# Mutating a minibinder against a YgjP-like metallopeptidase domain

The target was a YgjP-like metallopeptidase domain-containing protein from Bacteroidota: MNKIQYKYGSKTIEAEIVYSNRKTIDLRVFPEGNIIITAPENSDVENILEKVKPKSKWVLQQQRTFELYKPFTTERLYIAGETHRYLGRQYKLVINHTKGKPCVKLSKGIMIVETNNTENIEKYIINDYKKRATVIFESILKDTLNEFPQFKKYNISLKHKFMKKRWGSCSTDGNILLNTELIKANKACIEYVIIHELCHLVVPNHSKDFYMLISKILPEWEKLKNKLEISLA

The starting binder had 87 residues: FYFIKMRTSPLPLDLSPEEEIRFRIEYIREFRRTIKAIREALEETEDKEEREFLRNALGAIIEQLRQQIAELREAIREYYKSMKLAQ

Predicted complex (target, then binder):
Amino acid sequence: MNKIQYKYGSKTIEAEIVYSNRKTIDLRVFPEGNIIITAPENSDVENILEKVKPKSKWVLQQQRTFELYKPFTTERLYIAGETHRYLGRQYKLVINHTKGKPCVKLSKGIMIVETNNTENIEKYIINDYKKRATVIFESILKDTLNEFPQFKKYNISLKHKFMKKRWGSCSTDGNILLNTELIKANKACIEYVIIHELCHLVVPNHSKDFYMLISKILPEWEKLKNKLEISLA
Amino acid sequence: FYFIKMRTSPLPLDLSPEEEIRFRIEYIREFRRTIKAIREALEETEDKEEREFLRNALGAIIEQLRQQIAELREAIREYYKSMKLAQ
């Protein structure tokens, strides 16, 4: 039995139970508001509910916290059933224990990691994101420069890495550095970040002139900025 | 462009009093790290809407920290009760 519901005051709380080889029950709330209870394989559902119900106030507090902080990204734990984003779409992580070369496949809403070494799931997923980001970011930059050739007079290069605090930067020499995390956003949002950094070659601050420039080039930039923050929450 | 990663931490439900103390100490450290990150973001951010968002985030996280400190105090009290009953 994978899903349960129960009442807490006027609210109905729905959670998913995931059984595993463990001794204790863990309660976790995800940014999307969903609740996962991880329990020992031989656990009785009524016993699980008896222990979970007293923590319902905490559950609601976590859900409200995530609603208030939607622009914040959350750390992923790389466990089965967790969602991972690619180009604006959500993929549910599925782990298949297989022999042979480890691989990461994306198909129809599922991110499939095939490995015989479950200790390396994060590494496989991160390396797959890096590989995809290299191809996708260069493709979008090329399309962007063709669409806005006024930037071609700069000697533009693009690299990416995971960053903690920003989506990107651009040097005065035209070297763009993107956050690899952007691979999780849709292509329009990625293009927005690239355009944002290119505009800094013309206006190096966030003055009125900058907003006039980016608005001329990309009239929907505010919509894309908001979408970027939602899609990566 | 600024963002803060927030961590999804589990709430374990079947801990001994000693295990509860250890869990609460580590959980409080996570909230303190988040508070530090939000304060650093406030120092770097000039945008009025972003600053208002960050201030609201800070307030909510501080409230959760206060609740976890109260939970730690209760866990410590329960631990000493369990030691007295064992004697």

The site on the target comprised a strand, Ile25 to Phe30, and a helical surface running from Lys51 to Tyr69. The binder met it with a short strand, nearby loops and its second helix. All structures and binding effects here are computed estimates that would need experimental confirmation. Each step was compared with the reference, the best design up to that point.

## Step 1. Tyr27Ile

With the starting design as the baseline, Tyr27Ile lowered predicted affinity. Tyr27, in the binder's first helix, had only grazed target Trp58 and Gln62, yet the variant could not be placed reliably. The ring's reach or its support of the binder's fold may have mattered. The mutation was discarded.

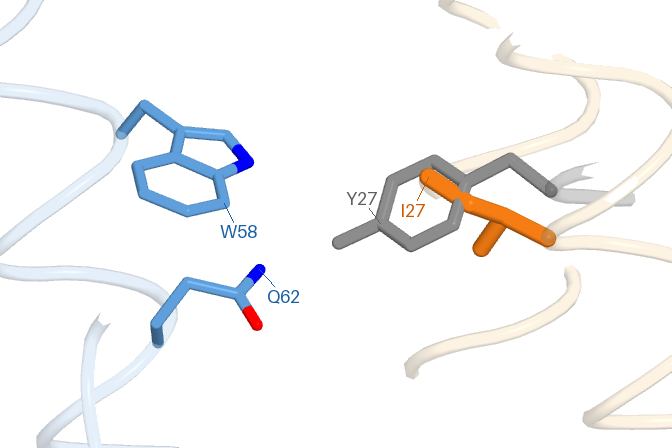
Tyr27Ile near target Trp58 and Gln62, with the old side chain gray, the new one orange and target residues blue. Only one of the repeated predictions is pictured each time, with dashes for its possible hydrogen bonds; a bond that most other predictions lack is treated as absent in the text.

## Step 2. Phe1Lys/Glu44Ile

Phe1Lys/Glu44Ile was predicted to bind about as well as the reference. The binder's N-terminal residue lost its contact with target Trp167. In a shifted pose, its first helix gained contacts through Ile44 with target Lys223, Leu224 and Lys227. Loss and gain may have cancelled, and neither mutation was kept.

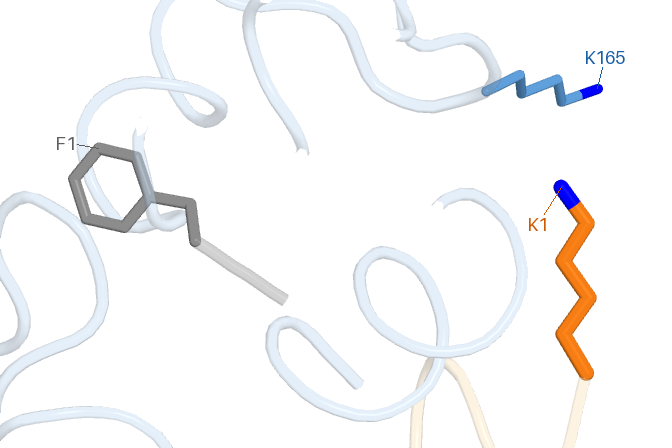
Phe1Lys near target Lys165.

## Step 3. Leu11Asp

For Leu11Asp, predicted binding was lower. Leu11, in the binder's strand, had paired backbones with target Leu27 while its side chain lay against Leu27, Lys55 and Trp58. The variant had no dependable pose and was dropped. A short, charged side chain probably could not cover this largely nonpolar patch.

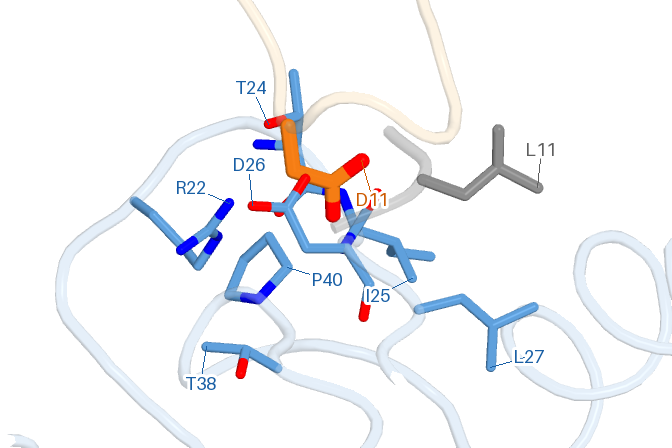
Leu11Asp on the earlier pose, near target Ile25, Asp26 and Leu27.

## Step 4. Thr8Trp

No effect on affinity was expected from Thr8Trp. In the binder's N-terminal loop, Thr8 had touched target Arg28 and made a backbone hydrogen bond to it. Tryptophan lost that bond but also reached target Phe30. Binder Ser9 paired with target Val29, while binder Pro10 lost its contacts. The exchange appeared even, and Thr8 stayed.

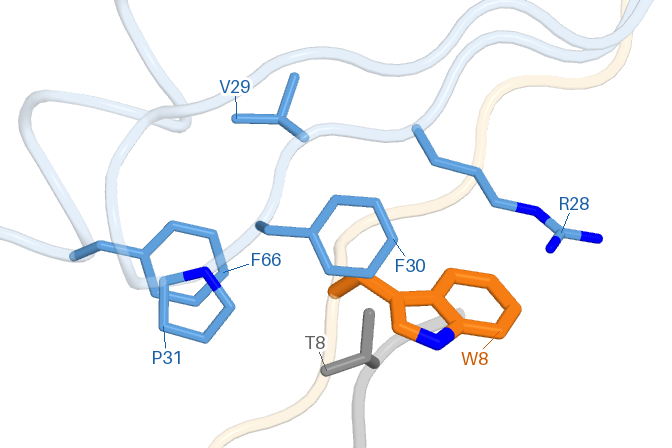
Thr8Trp near target Arg28, Val29 and Phe30.

## Step 5. Met6Glu/Tyr27Leu

Relative to the reference, Met6Glu/Tyr27Leu reduced predicted affinity. Binder Met6 had rested against target Tyr69 from the N-terminal loop, but no reliable complex emerged for the variant, which was discarded. Losing the binder's Tyr27 again was a plausible cause, although the new charge at position 6 could also have contributed.

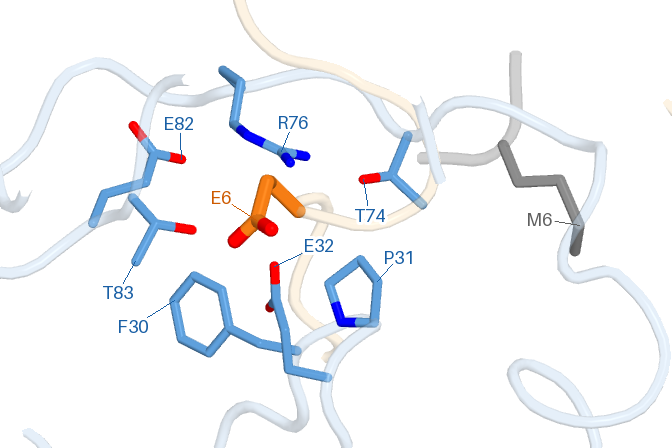
Met6Glu on the earlier pose, near target Phe30, Pro31 and Glu32.

## Step 6. Pro10Thr

Pro10Thr was predicted to bind far more tightly and became the reference. Both residues touched target Asp26 and Arg28 from the binder's strand. The pose shifted, and binder Ser9 gained backbone pairing with target Val29 and contact with Trp58.

Those Ser9 contacts had also appeared in step 4 without benefit, so they were not a sufficient explanation. Proline lacks a backbone NH and fits poorly within strands, whereas β-branched threonine favors them. The gain probably came from a better-formed strand.

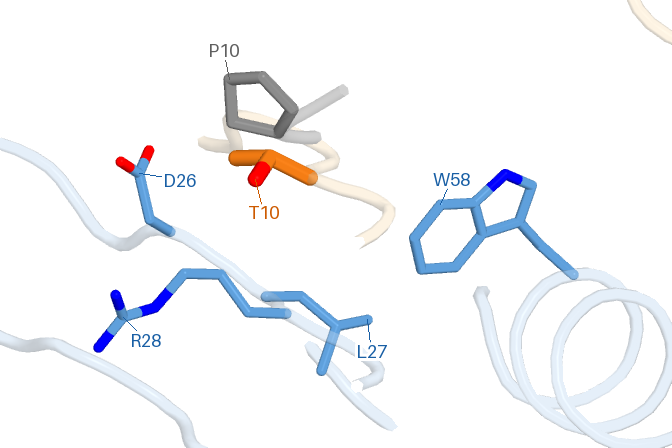
Pro10Thr near target Asp26, Leu27, Arg28 and Trp58.

## Step 7. Asn56Leu/Ala60Phe

For Asn56Leu/Ala60Phe, computed binding was steady. Both positions lay in the binder's second helix. Leu56 touched target Leu68, as asparagine had. Ala60 had only brushed the target helix, whereas Phe60 lay against its Arg64, Thr65 and Leu68. The added contact brought no net advantage in this pair, which was not kept.

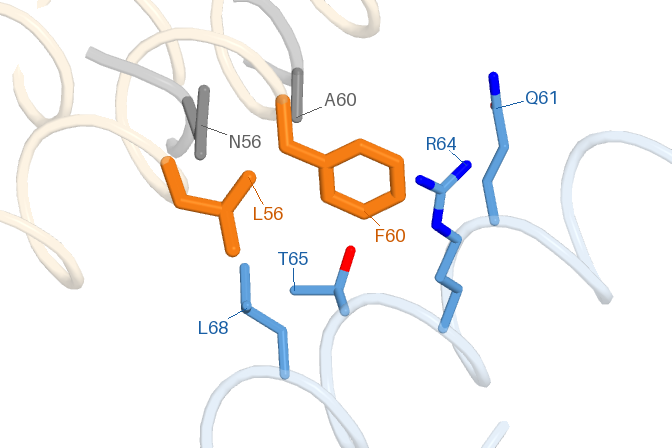
Asn56Leu/Ala60Phe near target Gln61, Arg64, Thr65 and Leu68.

## Step 8. Glu44Leu/Glu50Gly

Glu44Leu/Glu50Gly had no expected effect on affinity. In the reference, binder Glu44 formed a salt bridge with target Lys227, and Glu50, in the second helix, skimmed target Arg85. The pose shifted and neither replacement held a contact, suggesting that these peripheral interactions contributed little. The reference stood.

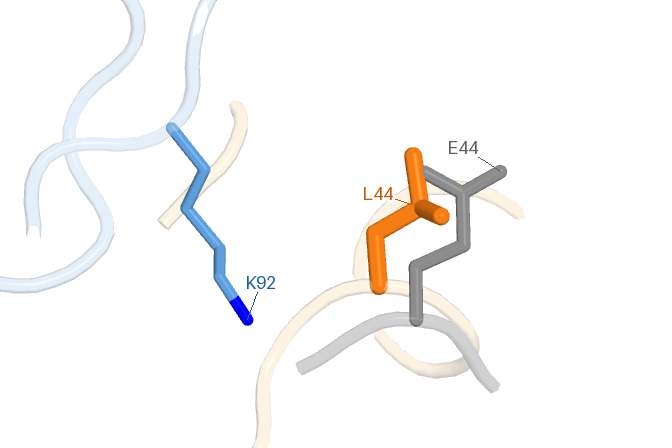
Glu44Leu near target Lys92.

## Step 9. Lys5Arg

Lys5Arg kept predicted affinity at baseline and was not adopted. Lys5, in the binder's N-terminal loop, had grazed target Ala233, whereas arginine formed a salt bridge with target Glu181. Exposed ion pairs compete with water, which may explain why this one added nothing.

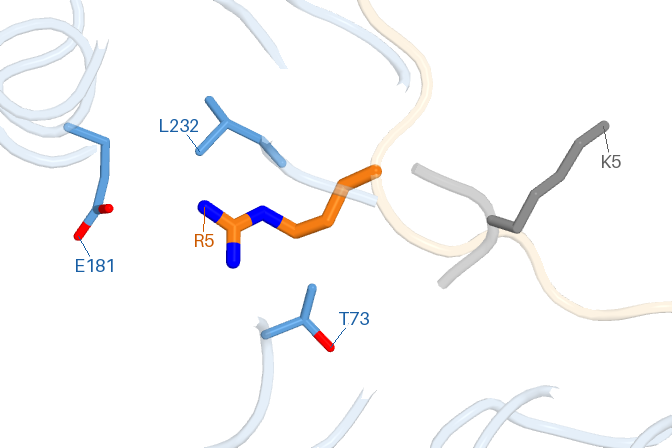
Lys5Arg near target Thr73, Glu181 and Leu232.

## Step 10. Asn56Leu

Asn56Leu alone was predicted to bind like the reference. This binder residue exchanged contact with target Leu68 for contact with Phe72. Elsewhere, binder Tyr27 lost a hydrogen bond that it made to target Trp58 in the reference. As in step 7, greater hydrophobicity here showed no benefit, and Asn56 stayed.

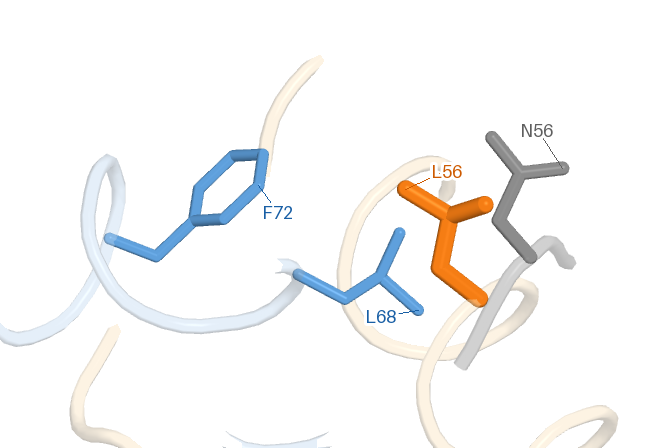
Asn56Leu near target Leu68 and Phe72.

## Step 11. Tyr2Lys/Met6Asn/Thr8Pro

For Tyr2Lys/Met6Asn/Thr8Pro, predicted binding was higher, and all three loop mutations entered the reference. Binder Tyr2 had touched target Ser231, and Met6 had lain against target Pro31, Phe66, Tyr69 and Thr73. Their replacements made only glancing contacts. Binder Pro8 kept target Phe30 but lost Arg28, while binder Arg33 gained a salt bridge with target Glu222.

Proline may have stiffened the approach to the strand, but the contacts gave no clear explanation, and no single mutation could be credited.

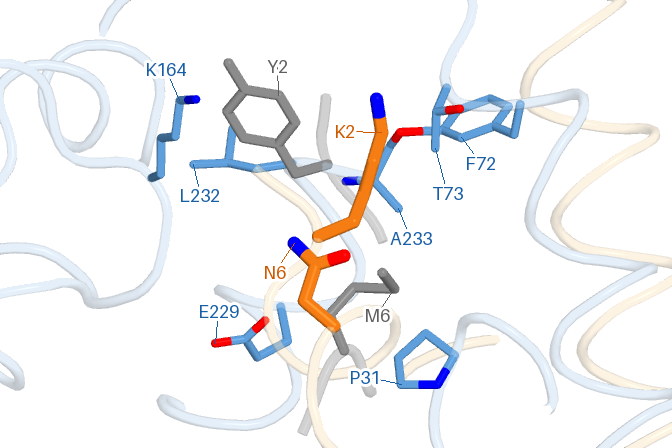
Tyr2Lys and Met6Asn near target Pro31, Lys164, Glu229, Leu232 and Ala233.

## Step 12. Arg7Pro/Glu20His/Ala57Ser

The predicted effect of Arg7Pro/Glu20His/Ala57Ser on affinity was strongly detrimental, and the set was dropped. In the binder, loop position 7 and helix position 57 touched the target only lightly before and after, near its Phe66 and Tyr69 respectively. Position 20 had no stable contact. The pose shifted, and binder Phe3 left target Lys164, Lys165 and Arg166. Adjacent prolines may have overconstrained the loop, but the cause was not isolated.

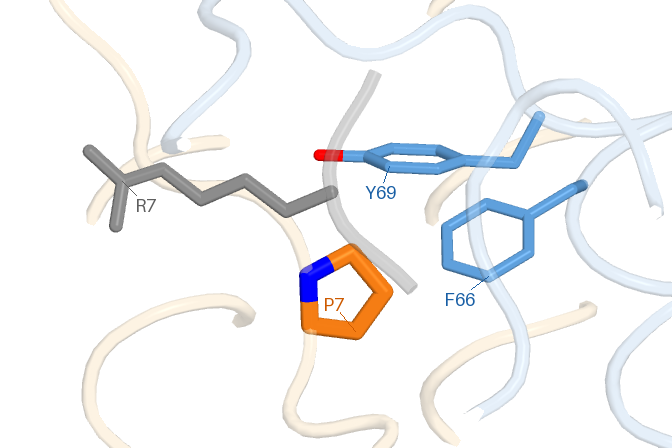
Arg7Pro near target Phe66 and Tyr69.

## Step 13. Leu11Lys/Glu50Ala/Ile61Glu

Against the reference, Leu11Lys/Glu50Ala/Ile61Glu sharply lowered predicted affinity. The variant could not be placed with confidence and was discarded. Binder Leu11 had lain against target Lys55 and Trp58, binder Glu50 now had a salt bridge with target Arg85, and binder Ile61 had grazed target Tyr69. Step 3 made the charge at position 11 a likely contributor, although either helix mutation might have added to the loss.

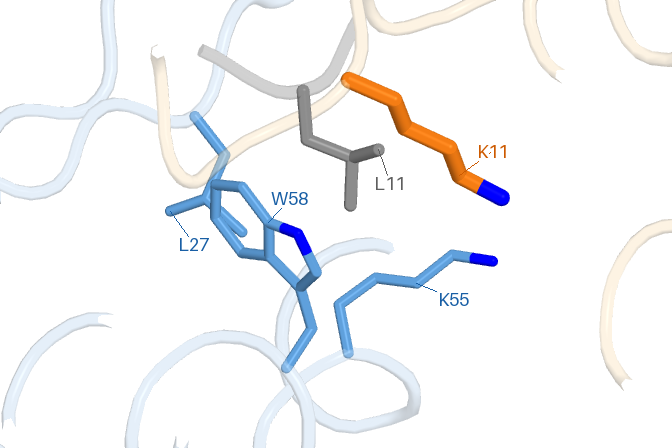
Leu11Lys on the earlier pose, near target Leu27, Lys55 and Trp58.

## Step 14. Glu52Phe/Gln67Glu

Glu52Phe/Gln67Glu was predicted to bind more tightly, and both second-helix mutations were carried forward. Binder Glu67 preserved glutamine's hydrogen bond to target Gln61 and added a salt bridge with target Lys57. Position 52 made no stable contact as either residue, although neighboring Phe53 gained contact with target Leu68. Charge pairing was the more visible explanation, but neither mutation was tested alone.

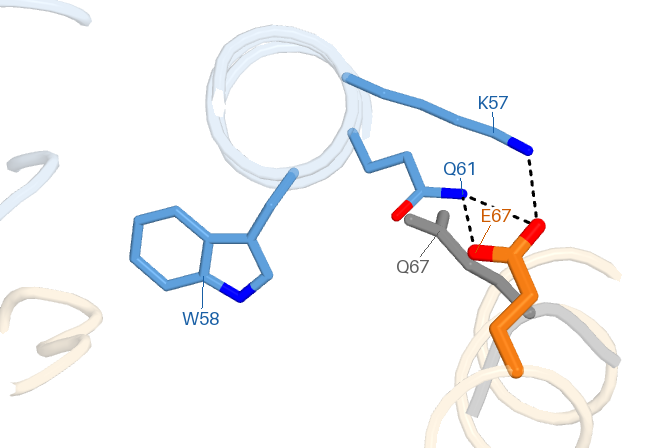
Gln67Glu near target Lys57, Trp58 and Gln61.

## Step 15. Lys2Ile/Phe3Gln/Asn56Asp

For Lys2Ile/Phe3Gln/Asn56Asp, computed binding was much lower. Binder Lys2 and Phe3 had held no stable contacts in the reference. In a shifted pose, Ile2 paired backbones with target Trp167 and Gly168 and nestled against Tyr192, Val193 and His196. Gln3 touched the target only lightly, as did position 56 before and after. These contacts did not explain the loss, but showed that a larger interface need not be a better one. The set was dropped.

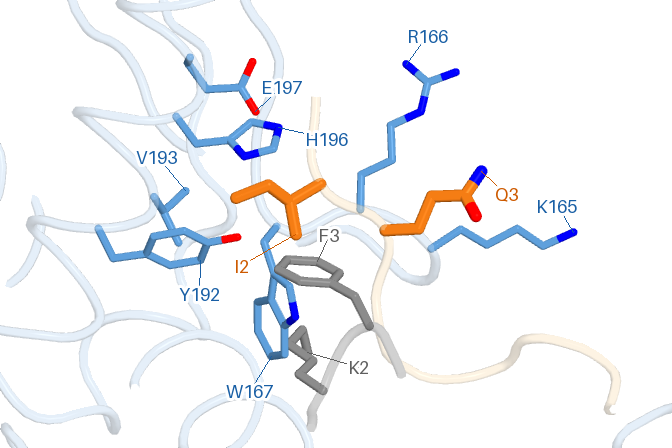
Lys2Ile and Phe3Gln near target Lys165, Trp167, Tyr192, Val193 and His196.

## Step 16. Ala60Phe

The predicted effect of Ala60Phe alone was beneficial, and it joined the reference. Binder Ala60 had merely brushed target Leu68, whereas the ring lay across target Gln61, Arg64 and Thr65, probably covering the nonpolar parts of these side chains. The same mutation had brought no gain in step 7, so its value apparently depended on the absence of Leu56 or on the mutations adopted since.

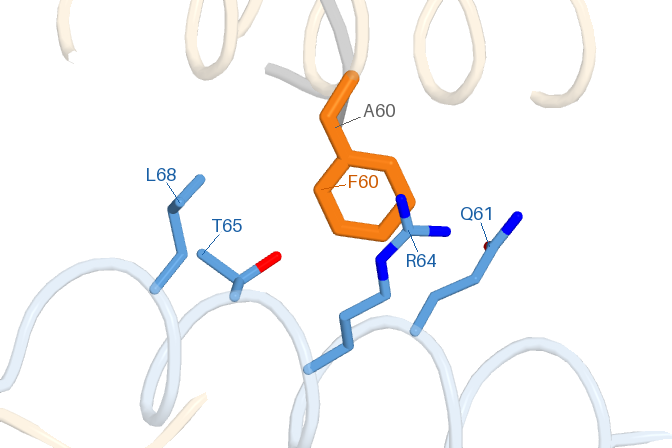
Ala60Phe near target Gln61, Arg64, Thr65 and Leu68.

## Step 17. Glu49Gly

Glu49Gly lowered predicted affinity from the new baseline and was not kept. Neither residue held a target contact, although the binder's distant Phe3 moved from target Tyr69 to Arg166 and Trp167. Glycine's flexibility may have destabilized the binder's second helix, though a glycine at position 50 had been tolerated in step 8.

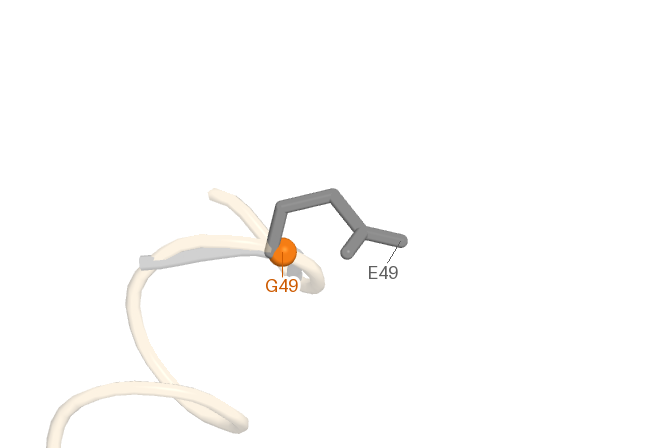
Glu49Gly, with no target residue close enough to be drawn.

## Step 18. Ser9Gln

Ser9Gln was predicted to bind more loosely and was discarded. In the binder's strand, glutamine retained the backbone pairing with target Val29 and the contacts with Trp58 and Gln62, and also reached Phe66. However, serine's hydrogen bond to target Gln62 disappeared and the pose shifted. A short hydroxyl side chain probably fitted this space better.

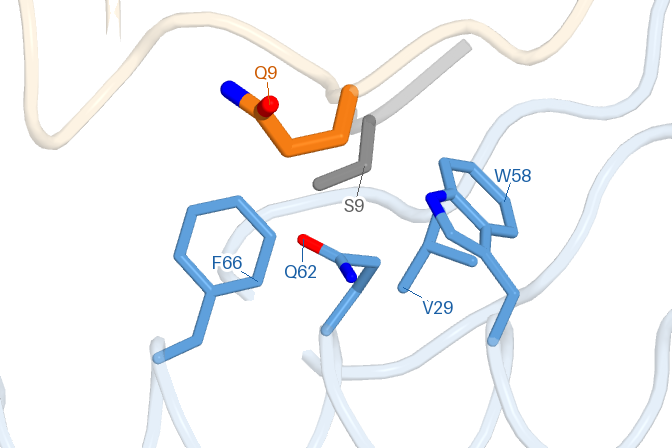
Ser9Gln near target Val29, Trp58, Gln62 and Phe66.

## The final design

The best design was the reference from step 16: FKFIKNRPSTLPLDLSPEEEIRFRIEYIREFRRTIKAIREALEETEDKEERFFLRNALGFIIEQLREQIAELREAIREYYKSMKLAQ

It carried Tyr2Lys/Met6Asn/Thr8Pro/Pro10Thr/Glu52Phe/Ala60Phe/Gln67Glu. Its interface was modelled with confidence, and its predicted binding was far stronger than that of the start.

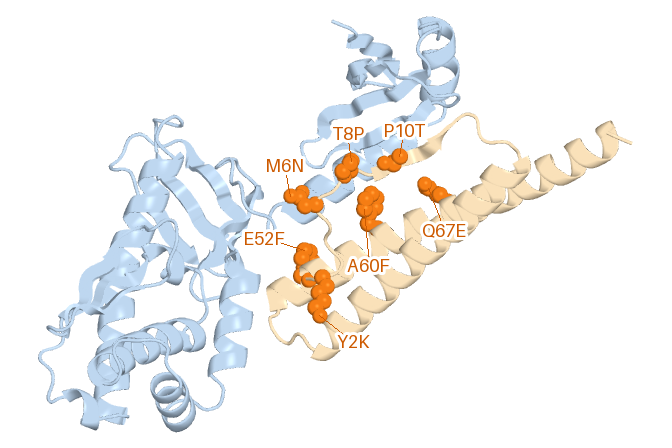
The final complex, with the target pale blue, the binder pale orange and the side chains that differ from the start as orange spheres.

## What the target wants from a binder

The predictions favored a binder strand paired with the target's strand, through Ser9 to target Val29, Leu11 to target Leu27 and Leu13 to target Ile25. Position 9 suited a small hydrogen-bonding side chain, position 10 a strand-forming threonine, and position 11 a hydrophobic residue against target Lys55 and Trp58. Binder Tyr27, which hydrogen-bonded to Trp58 in the final model, was best retained.

Along the target helix, the favored design placed Phe60 over target Gln61, Arg64 and Thr65, and Glu67 beside target Lys57. Binder Phe53 covered target Leu68, Tyr69 and Phe72, binder Gln64 hydrogen-bonded to target Gln62 and Thr65, and binder Asp14 paired with target Lys51. These three residues, like Leu13, were never varied, so their importance was inferred from contacts alone.

The predictions disfavored proline at binder position 10, charge at 11, glutamine at 9, aliphatic replacements at 27 and glycine at 49. New contacts far from the target's strand and helix did not reliably improve predicted binding.